Scientist: The target is precorrin-8X methylmutase from Thermoplasma, and the site is a mostly helical surface mixing charged and hydrophobic residues.

Target sequence: MRIRYEIEFDSGSMRLSSPNHSAVINMGLNAVIAGDLEKIIFDAIYAEVLNQMGSDRREHDFKMIEKRSFSIIDSMLPRDIGYPMRHIVMKIVHSTADFAMVNLVRYSEGFFQSMVSRLRAGTTIIVDSEMVRSGIYAKPVLNKNKIACYLNDDETAEIAEQRGITRSAAGIMKGLLKNRNSAIVIGNSPTALDQAITMIEENGWYDVPVVGVPVGFVNAKSVKDRLMSSSIEHFTVYGHRGGSSVAASIVNGFGRFL

Starting nanobody: EVQLVESGGGVVQPGGSLRLSCAASGFLFLYFIMSWVRQAPGKGPEWVSSISLTGENTLYADSVKGRFTISRDNSKNTLYLQMNSLRPEDTALYYCARDNNVGYVRRGIESLDHSSQGTLVTVSS

A model of the two together, with the target as the first chain:
């Protein structure tokens, strides 16, 4: 099926039209002055998808919105990002509304297969913060897997004190020692990611996949560089970007493969 | 308070065997690398062996490799050293030590922060 759209600019508005549809998307003057035209066009297309979904009264409107959003994101993604990882990247862009993330994602060749095998078999997903845990909602993930955060355990504070490490690092240390069958998902703490890498390498636990997307000015980039140069199967976001929403989006993106 | 209490020392003939034990209390044993160290009369301390948190990785001094085996039982908070094919030059005060290293099993004594009193091993004919 082939669909053709016409785009007209008229007095600060953009009109999208096709044989069966037309819509007007209003653009703010400040967005044009300050903005990236590619971002403005993407946002306008995304708003049009949402507007068309608002005119459909079928029971599956929210799934249709996501499918149309993914179709638009897919058309804009570089072709060298192939399936199945392409879906995970699209999930990040959809969830963050930030297309710049596409150029920052980094993942190992074996990451998808390592992670999906763990999630299908049933694993403990060890997260560094409660914000990451609360962001994981995909029912196919939750039905077979535990999400564990040890950050606020009393023993974690005791480990941190006795070892002279951060509470976040101690929580990951506890998680890995208690759960040999695990996957690591770091959304916040560079020291938690650093601890995970150290323990995996020390013990030869290369069957543990790592999502490592911590944020911060000081150590986030350097620990992500350590992860990328390791033999650990990983997904990360280059530089200082990341966060709990990105970490959770990656995990949720696996839901369709379970 | 950190306590390390060793046992199993004694007198043995060359070629014999001994097993040392070290009972740990007052700290979270599972979360620490553990080591054996020995000190022969008139000499400084010599690192003998170290073991990772889970027990899956071990390192040995070249002088004991193939003859000594370090192990741990995390359910009993106990560290072990099985010493086989003992030689007169193994005669020393043996003590266990807690390692404050954050993640790696390493050679040496620089990161050891607590030790036991020691048990004497004498190898003589």
């Amino acid at each position: 099926m082939r669909i053709r759209y016409e785009i007209e600019f008229d007095s600060g508005s953009m009109r999208l039209s096709s044989p069966n549809h037309s819509a007007v998307i209003n653009m703010g003057l400040n967005a044009v002055i300050a903005g990236d035209l590619e971002k403005i066009i993407f946002d306008a297309i995304y708003a049009e998808v949402l507007n068309q979904m608002g005119s459909d009264r079928r029971e599956h409107d929210f799934k249709m919105i996501e499918k149309r959003s993914f179709s638009i994101i897919d058309s804009m993604l570089p072709r060298d990002i192939g399936y199945p990882m392409r879906h995970i990247v699209m999930k990040i862009v959809h969830s963050t509304a930030d297309f710049a993330m596409v150029n920052l994602v980094r993942y190992s060749e074996g990451f998808f297969q390592s992670m999906v095998s763990r999630l299908r078999a049933g694993t403990t997903i060890i997260v560094d913060s409660e914000m990451v845990r609360s962001g994981i909602y995909a029912k196919p993930v939750l039905n077979k897997n535990k999400i564990a955060c040890y950050l606020n355990d009393d023993e974690t504070a005791e480990i941190a004190e006795q070892r002279g490490i951060t509470r976040s690092a101690a929580g990951i240390m506890k998680g890995l020692l208690k759960n040999r069958n695990s996957a690591i998902v770091i959304g916040n703490s560079p020291t938690a990611l650093d601890q995970a890498i150290t323990m995996i390498e020390e013990n030869g636990w290369y069957d543990v996949p790592v999502v490592g997307v911590p944020v911060g000015f000081v150590n986030a980039k350097s620990v992500k560089d350590r992860l990328m140069s390791s033999s650990i199967e990983h997904f990360t976001v280059y530089g200082h970007r990341g966060g709990s929403s990105v970490a959770a989006s990656i995990v949720n993106g696996f839901g369709r493969f379970l | 308070e950190v306590q390390l209490v060793e046992s199993g020392g004694g007198v043995v003939q060359p070629g014999g065997s001994l097993r040392l034990s070290c009972a740990a209390s007052g700290f979270l044993f599972l979360y620490f690398i553990m080591s054996w160290v020995r000190q022969a009369p008139g000499k400084g301390p010599e690192w003998v062996s170290s073991i990772s948190l889970t027990g899956e990785n071990t390192l040995y001094a070249d002088s004991v490799k193939g003859r000594f085996t370090i192990s741990r039982d995390n359910s009993k908070n106990t560290l072990y050293l099985q010493m086989n094919s003992l030689r007169p030059e193994d005669t020393a005060l043996y003590y266990c030590a807690r390692d404050n290293n954050v993640g790696y099993v390493r050679r040496g004594i620089e990161s050891l922060d607590h030790s036991s009193q020691g048990t004497l091993v004498t190898v003589s004919s």

Colleague: Numbering runs sequentially along each chain, with no antibody scheme. All structures and binding outcomes here are computed predictions, not laboratory measurements.

Scientist: Binder Tyr104 rests against target Thr198 and hydrogen-bonds to Arg226. Tyr104→Pro: keep or toss, for predicted binding?

Colleague: Either; predicted binding is about the same, so the parent, our best design so far, stays. Proline gives up both contacts and only grazes target Glu202, suggesting the tyrosine contributes little.

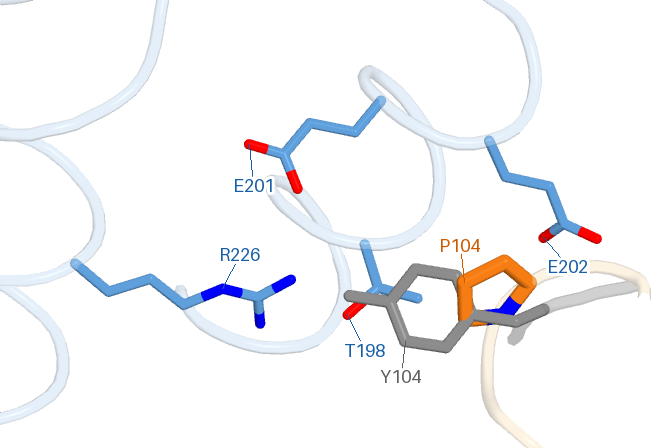
Tyr104→Pro, with the old side chain gray, the new one orange, and target Thr198, Glu202 and Arg226 blue. Only one of the repeated predictions is pictured each time, with dashes for its possible hydrogen bonds; the text counts only contacts that most of the models share.

Scientist: Binder Leu53 leans on target Leu177. What does Leu53→Tyr do to the modelled strength of the complex?

Colleague: Nothing notable, so the parent stands. The ring reaches target Met173 and Met199 as well as Leu177, but binder Thr54 loses contact with target Trp205. Those changes may cancel.

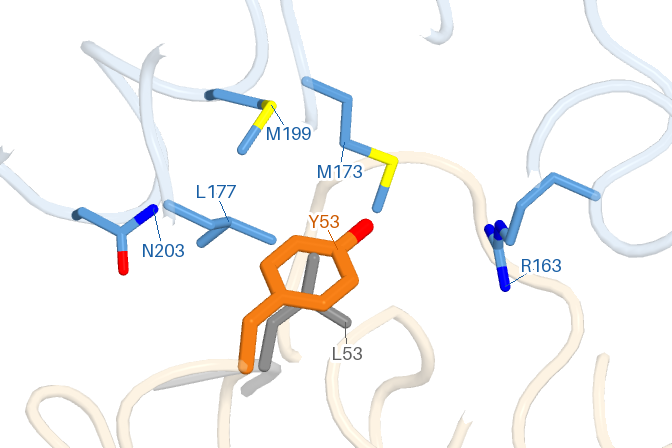
Leu53→Tyr beside target Met173, Leu177 and Met199.

Scientist: Binder Thr54 hydrogen-bonds to target Asn203 and touches Trp205, while binder Tyr104 still meets target Thr198 and Arg226. Would Thr54→Leu + Tyr104→Arg be a predicted gain or loss for binding?

Colleague: A gain, and this becomes the parent. Leu54 nestles against target Leu177 and Trp205. Arg104 lies along target Glu202, to which binder Val105 loses a backbone hydrogen bond. Leucine plausibly suits its hydrophobic neighbours better than threonine, but neither mutation can take the credit alone.

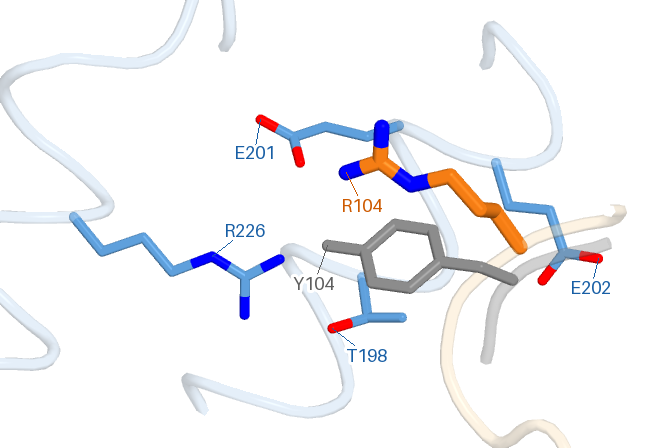
Tyr104→Arg beside target Thr198, Glu202 and Arg226.

Scientist: Binder Glu56 hydrogen-bonds to target Trp205. With Glu56→Asn, is computed binding increased, decreased or unchanged?

Colleague: Essentially unchanged, so the parent keeps glutamate. Asn56 bonds to target Asn203 instead, perhaps an even trade. Binder Asp99 gains a backbone hydrogen bond to target Arg163, while binder Arg104 comes near the like-charged target Arg226.

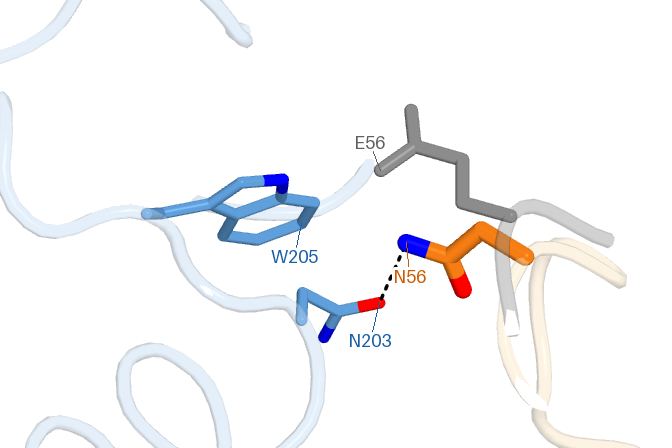
Glu56→Asn with target Asn203 and Trp205.

Scientist: Binder Ser52 only brushes target Glu202 and Asn203. Could Ser52→Lys give a tighter predicted hold?

Colleague: No, a far looser one, and it is dropped. Lysine forms a salt bridge with Glu202 and a hydrogen bond to its backbone, yet binder Tyr31 loses contact with target Lys174. The contacts hardly explain so large a drop; a long side chain may be difficult to accommodate here.

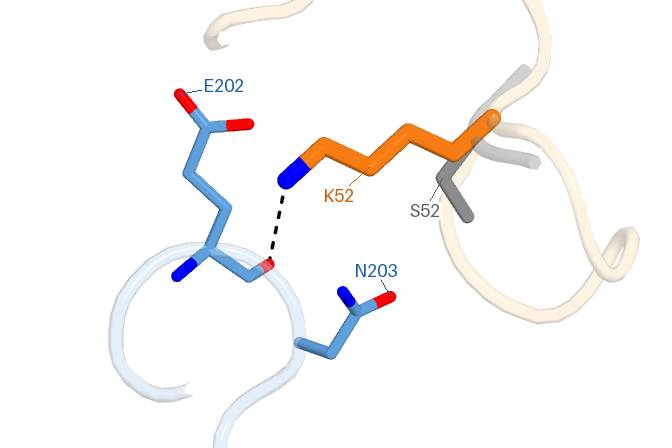
Ser52→Lys with target Glu202 and Asn203.

Scientist: Binder Leu28 sits against target Glu158, Ile159 and Gln162, and its backbone hydrogen-bonds to Gln162. Leu28→Ser: keep or toss?

Colleague: Toss; predicted binding worsens. Serine retains the backbone bond and adds a side-chain bond to Gln162, but the packing disappears, as does a hydrogen bond the parent makes between binder Tyr31 and target Glu155. A small polar group apparently cannot replace leucine's nonpolar surface.

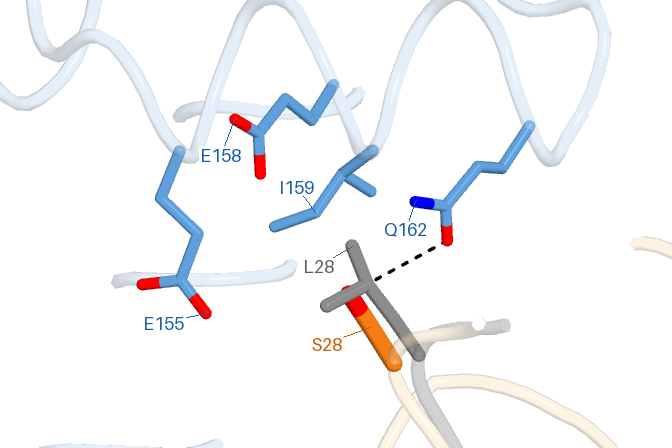
Leu28→Ser beside target Glu158, Ile159 and Gln162.

Scientist: Binder Phe32 lies against target Gln162 and Arg163, and binder Asn101 bonds to that arginine through its backbone. Our Leu54 touches target Leu177 and Trp205, and our Arg104 touches target Glu202. What does Phe32→Trp + Leu54→Thr + Asn101→Arg + Arg104→Tyr do to the complex?

Colleague: It is predicted to weaken it, so the parent stays. Trp32 and Arg101 preserve the old contacts, and Tyr104 meets Glu202 with an added backbone hydrogen bond, but Thr54 scarcely reaches Leu177. Lost hydrophobic contact at 54 is a plausible cause, though it isn't isolated.

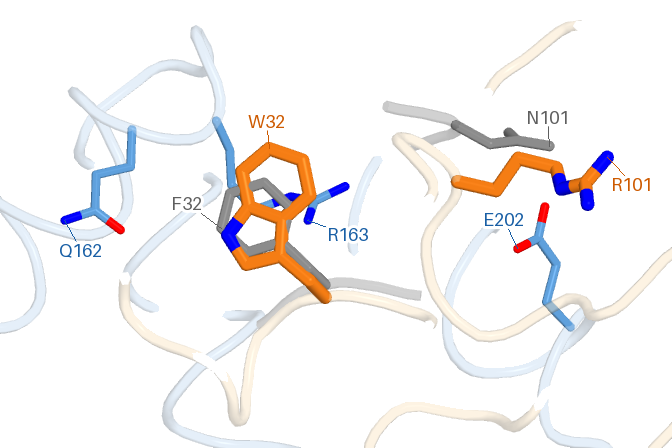
Phe32→Trp + Asn101→Arg with target Gln162, Arg163 and Glu202.

Scientist: Binder Leu28, Phe32 and Asn101 engage the target between Glu158 and Arg163, and binder Arg104 meets target Glu202. Would Leu28→Tyr + Phe32→Tyr + Asn101→Glu + Arg104→Glu be a gain or a loss?

Colleague: A large predicted loss, and none is kept. The design has no reliable placement on the target, so its contacts can't be read. Extra bulk or new negative charge near the target's glutamates might be responsible.

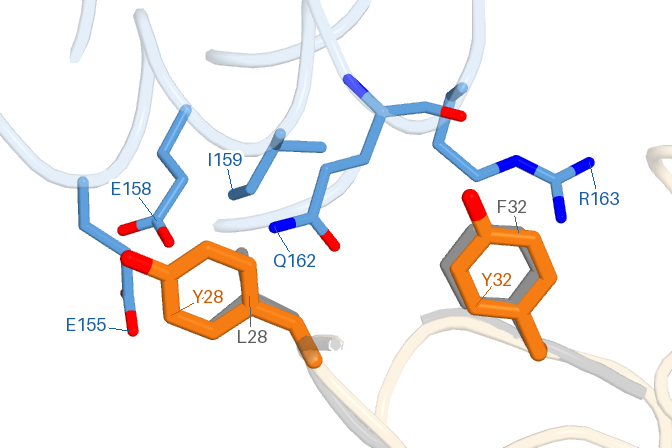
Leu28→Tyr + Phe32→Tyr laid onto the parent's pose, near target Glu158, Ile159, Gln162 and Arg163.

Scientist: Could Phe32→Asp, replacing the binder ring that lies against target Gln162 and Arg163, tighten the modelled hold?

Colleague: No, it loosens greatly, so phenylalanine stays. Aspartate hydrogen-bonds to Gln162 and forms a salt bridge with Arg163. Binder Phe27 now touches Gln162, while binder Tyr31 loses its bond to target Glu155. The polar contacts probably fail to repay the lost ring packing and the cost of stripping water from a charge.

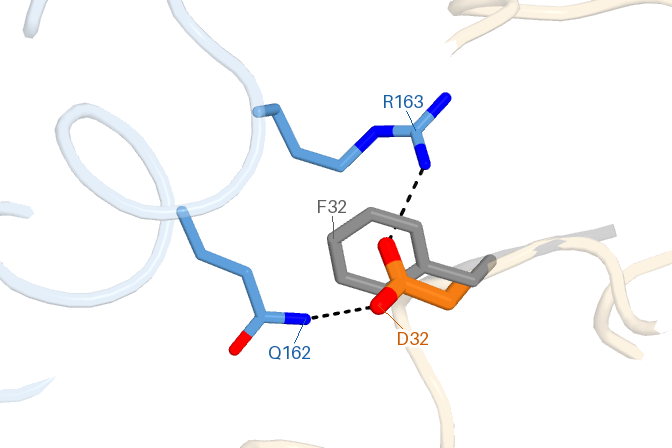
Phe32→Asp with target Gln162 and Arg163.

Scientist: Binder Leu30 touches target Leu177, and binder Glu56 bonds to target Trp205. How would you classify predicted binding after Leu30→Glu + Glu56→Asp?

Colleague: Decreased; the parent stands. Glu30 trades Leu177 for a salt bridge with target Lys178, but sits near the negative Glu155. The shorter Asp56 only skims target Asn203 and Trp205. Either mutation could outweigh the new backbone hydrogen bond from binder Arg104 to target Glu202.

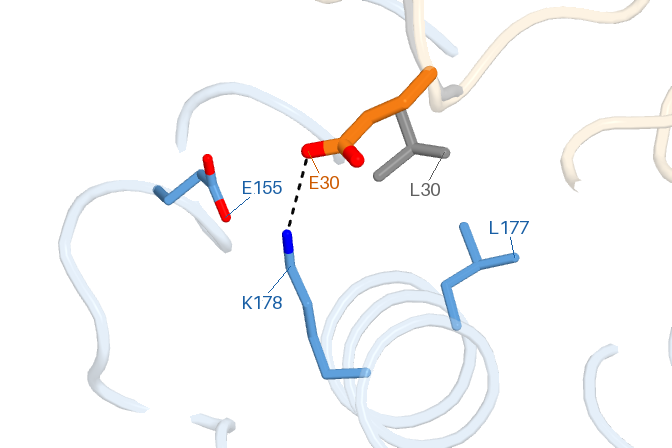
Leu30→Glu among target Glu155, Leu177 and Lys178.

Scientist: Binder Ile33 makes only glancing contact with target Glu202. Ile33→Gly: keep or toss?

Colleague: Keep; predicted binding improves, making this the parent. Glycine has no persistent target contact. However, binder Val102 now settles against target Met199 and bonds through its backbone to Asn203, while binder Asn101 loses its bond to target Arg163. Removing the side chain may give the long third binding loop, CDR3, room to shift.

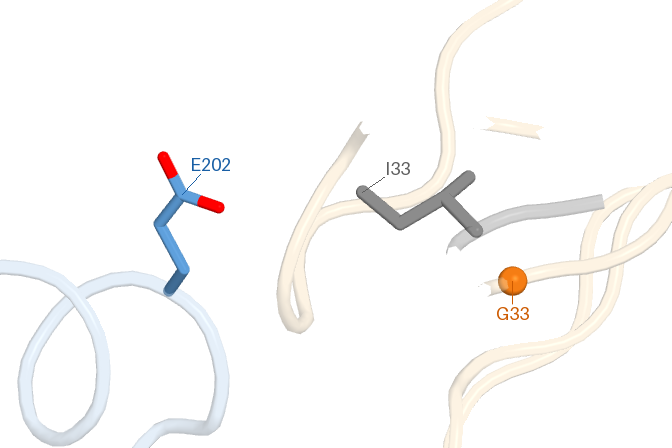
Ile33→Gly near target Glu202.

Scientist: In this parent, binder Gly103 and Arg104 both make backbone hydrogen bonds to target Glu202, and Arg104 also rests against it. What does Gly103→Arg + Arg104→Thr do to the complex's computed strength?

Colleague: Weakens it sharply, so both are discarded. Thr104 still engages Glu202, but Arg103 approaches the positive target Arg226. Binder Val102 loses target Met199 and Glu202, and the backbone bond to target Arg163 moves from binder Asn100 to Asn101. Repulsion or the loss of glycine's flexibility may displace the loop, though threonine could contribute.

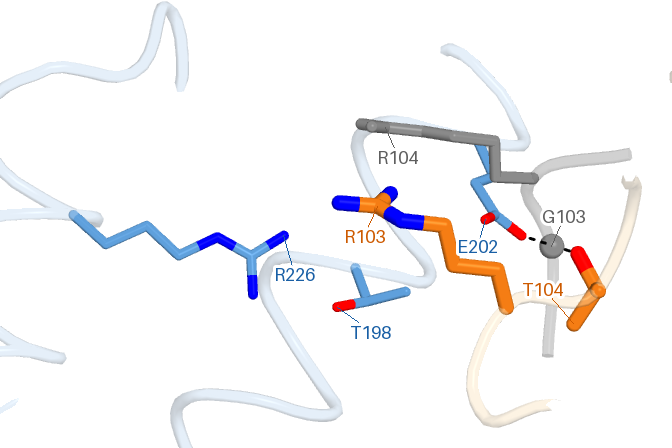
Gly103→Arg + Arg104→Thr with the parent laid onto the new pose, near target Thr198, Glu202 and Arg226.

Scientist: Binder Tyr31 lies among target Ile159, Met173, Lys174 and Leu177, bonding to Glu155 and, through its backbone, Arg163. Binder Leu53 touches target Leu177, while our Phe27 and Asn101 graze target Gln162 and Arg163, respectively. Is Phe27→Leu + Tyr31→Ile + Leu53→His + Asn101→Tyr a gain or a loss?

Colleague: A large loss in predicted binding, leaving the parent in place. No trustworthy pose emerges. Removing the well-connected Tyr31 is a natural suspect, but the other mutations may share the blame.

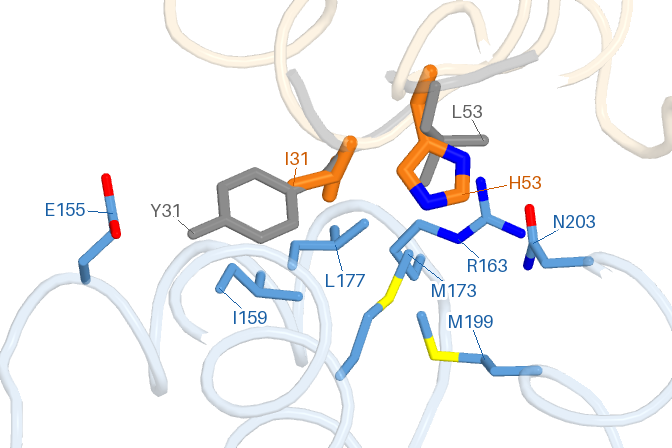
Tyr31→Ile + Leu53→His laid onto the parent's pose, near target Glu155, Ile159, Met173 and Leu177.

Scientist: Binder Val105, Arg107, Glu110 and Leu112, further along CDR3, make no lasting target contact. With Val105→Ile + Arg107→Pro + Glu110→Ser + Leu112→Ile, is predicted binding increased, decreased or unchanged?

Colleague: Increased, and all are carried forward. The new residues make no lasting contact either, so contacts don't explain the gain. A change in loop shape or stiffness is one possibility.

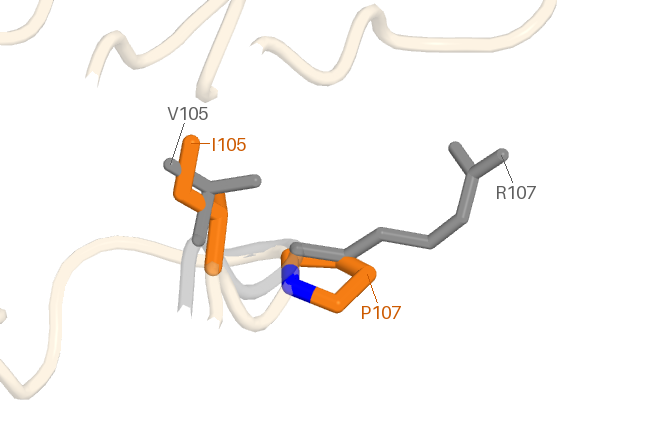
Val105→Ile + Arg107→Pro, with no target residue close enough to draw.

Scientist: Which design is best overall?

Colleague: That one, with far better predicted binding than the start. It carries Ile33→Gly + Thr54→Leu + Tyr104→Arg + Val105→Ile + Arg107→Pro + Glu110→Ser + Leu112→Ile.

Final sequence: EVQLVESGGGVVQPGGSLRLSCAASGFLFLYFGMSWVRQAPGKGPEWVSSISLLGENTLYADSVKGRFTISRDNSKNTLYLQMNSLRPEDTALYYCARDNNVGRIRPGISSIDHSSQGTLVTVSS

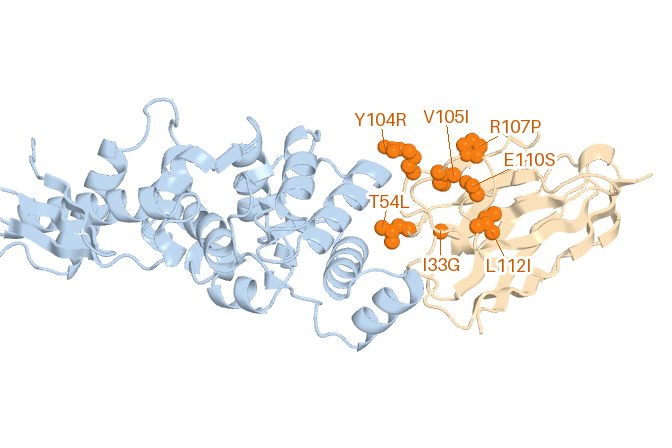
The final complex, with the target pale blue, the binder pale orange, and side chains that differ from the start as orange spheres.

Scientist: So what does this target want from a binder?

Colleague: The predictions favor hydrophobic and aromatic side chains against its helices: binder Leu28 on target Ile159, binder Phe32 on target Gln162 and Arg163, and, judging by its contacts, binder Tyr31 between target Glu155 and Leu177. Binder Leu54 appears to suit target Leu177 and Trp205.

They also favor glycine at binder position 33, with a CDR3 that sets Val102 against target Met199 and offers backbone hydrogen bonds to Arg163, Glu202 and Asn203. Binder position 53 tolerates tyrosine, and 56 tolerates asparagine.

They argue against small polar replacements at 28 or 32, lysine at 52 and, less certainly, charges at 30 or 103. Every design here that adds a salt bridge is predicted to bind worse, so preserve the packing before chasing the target's charges.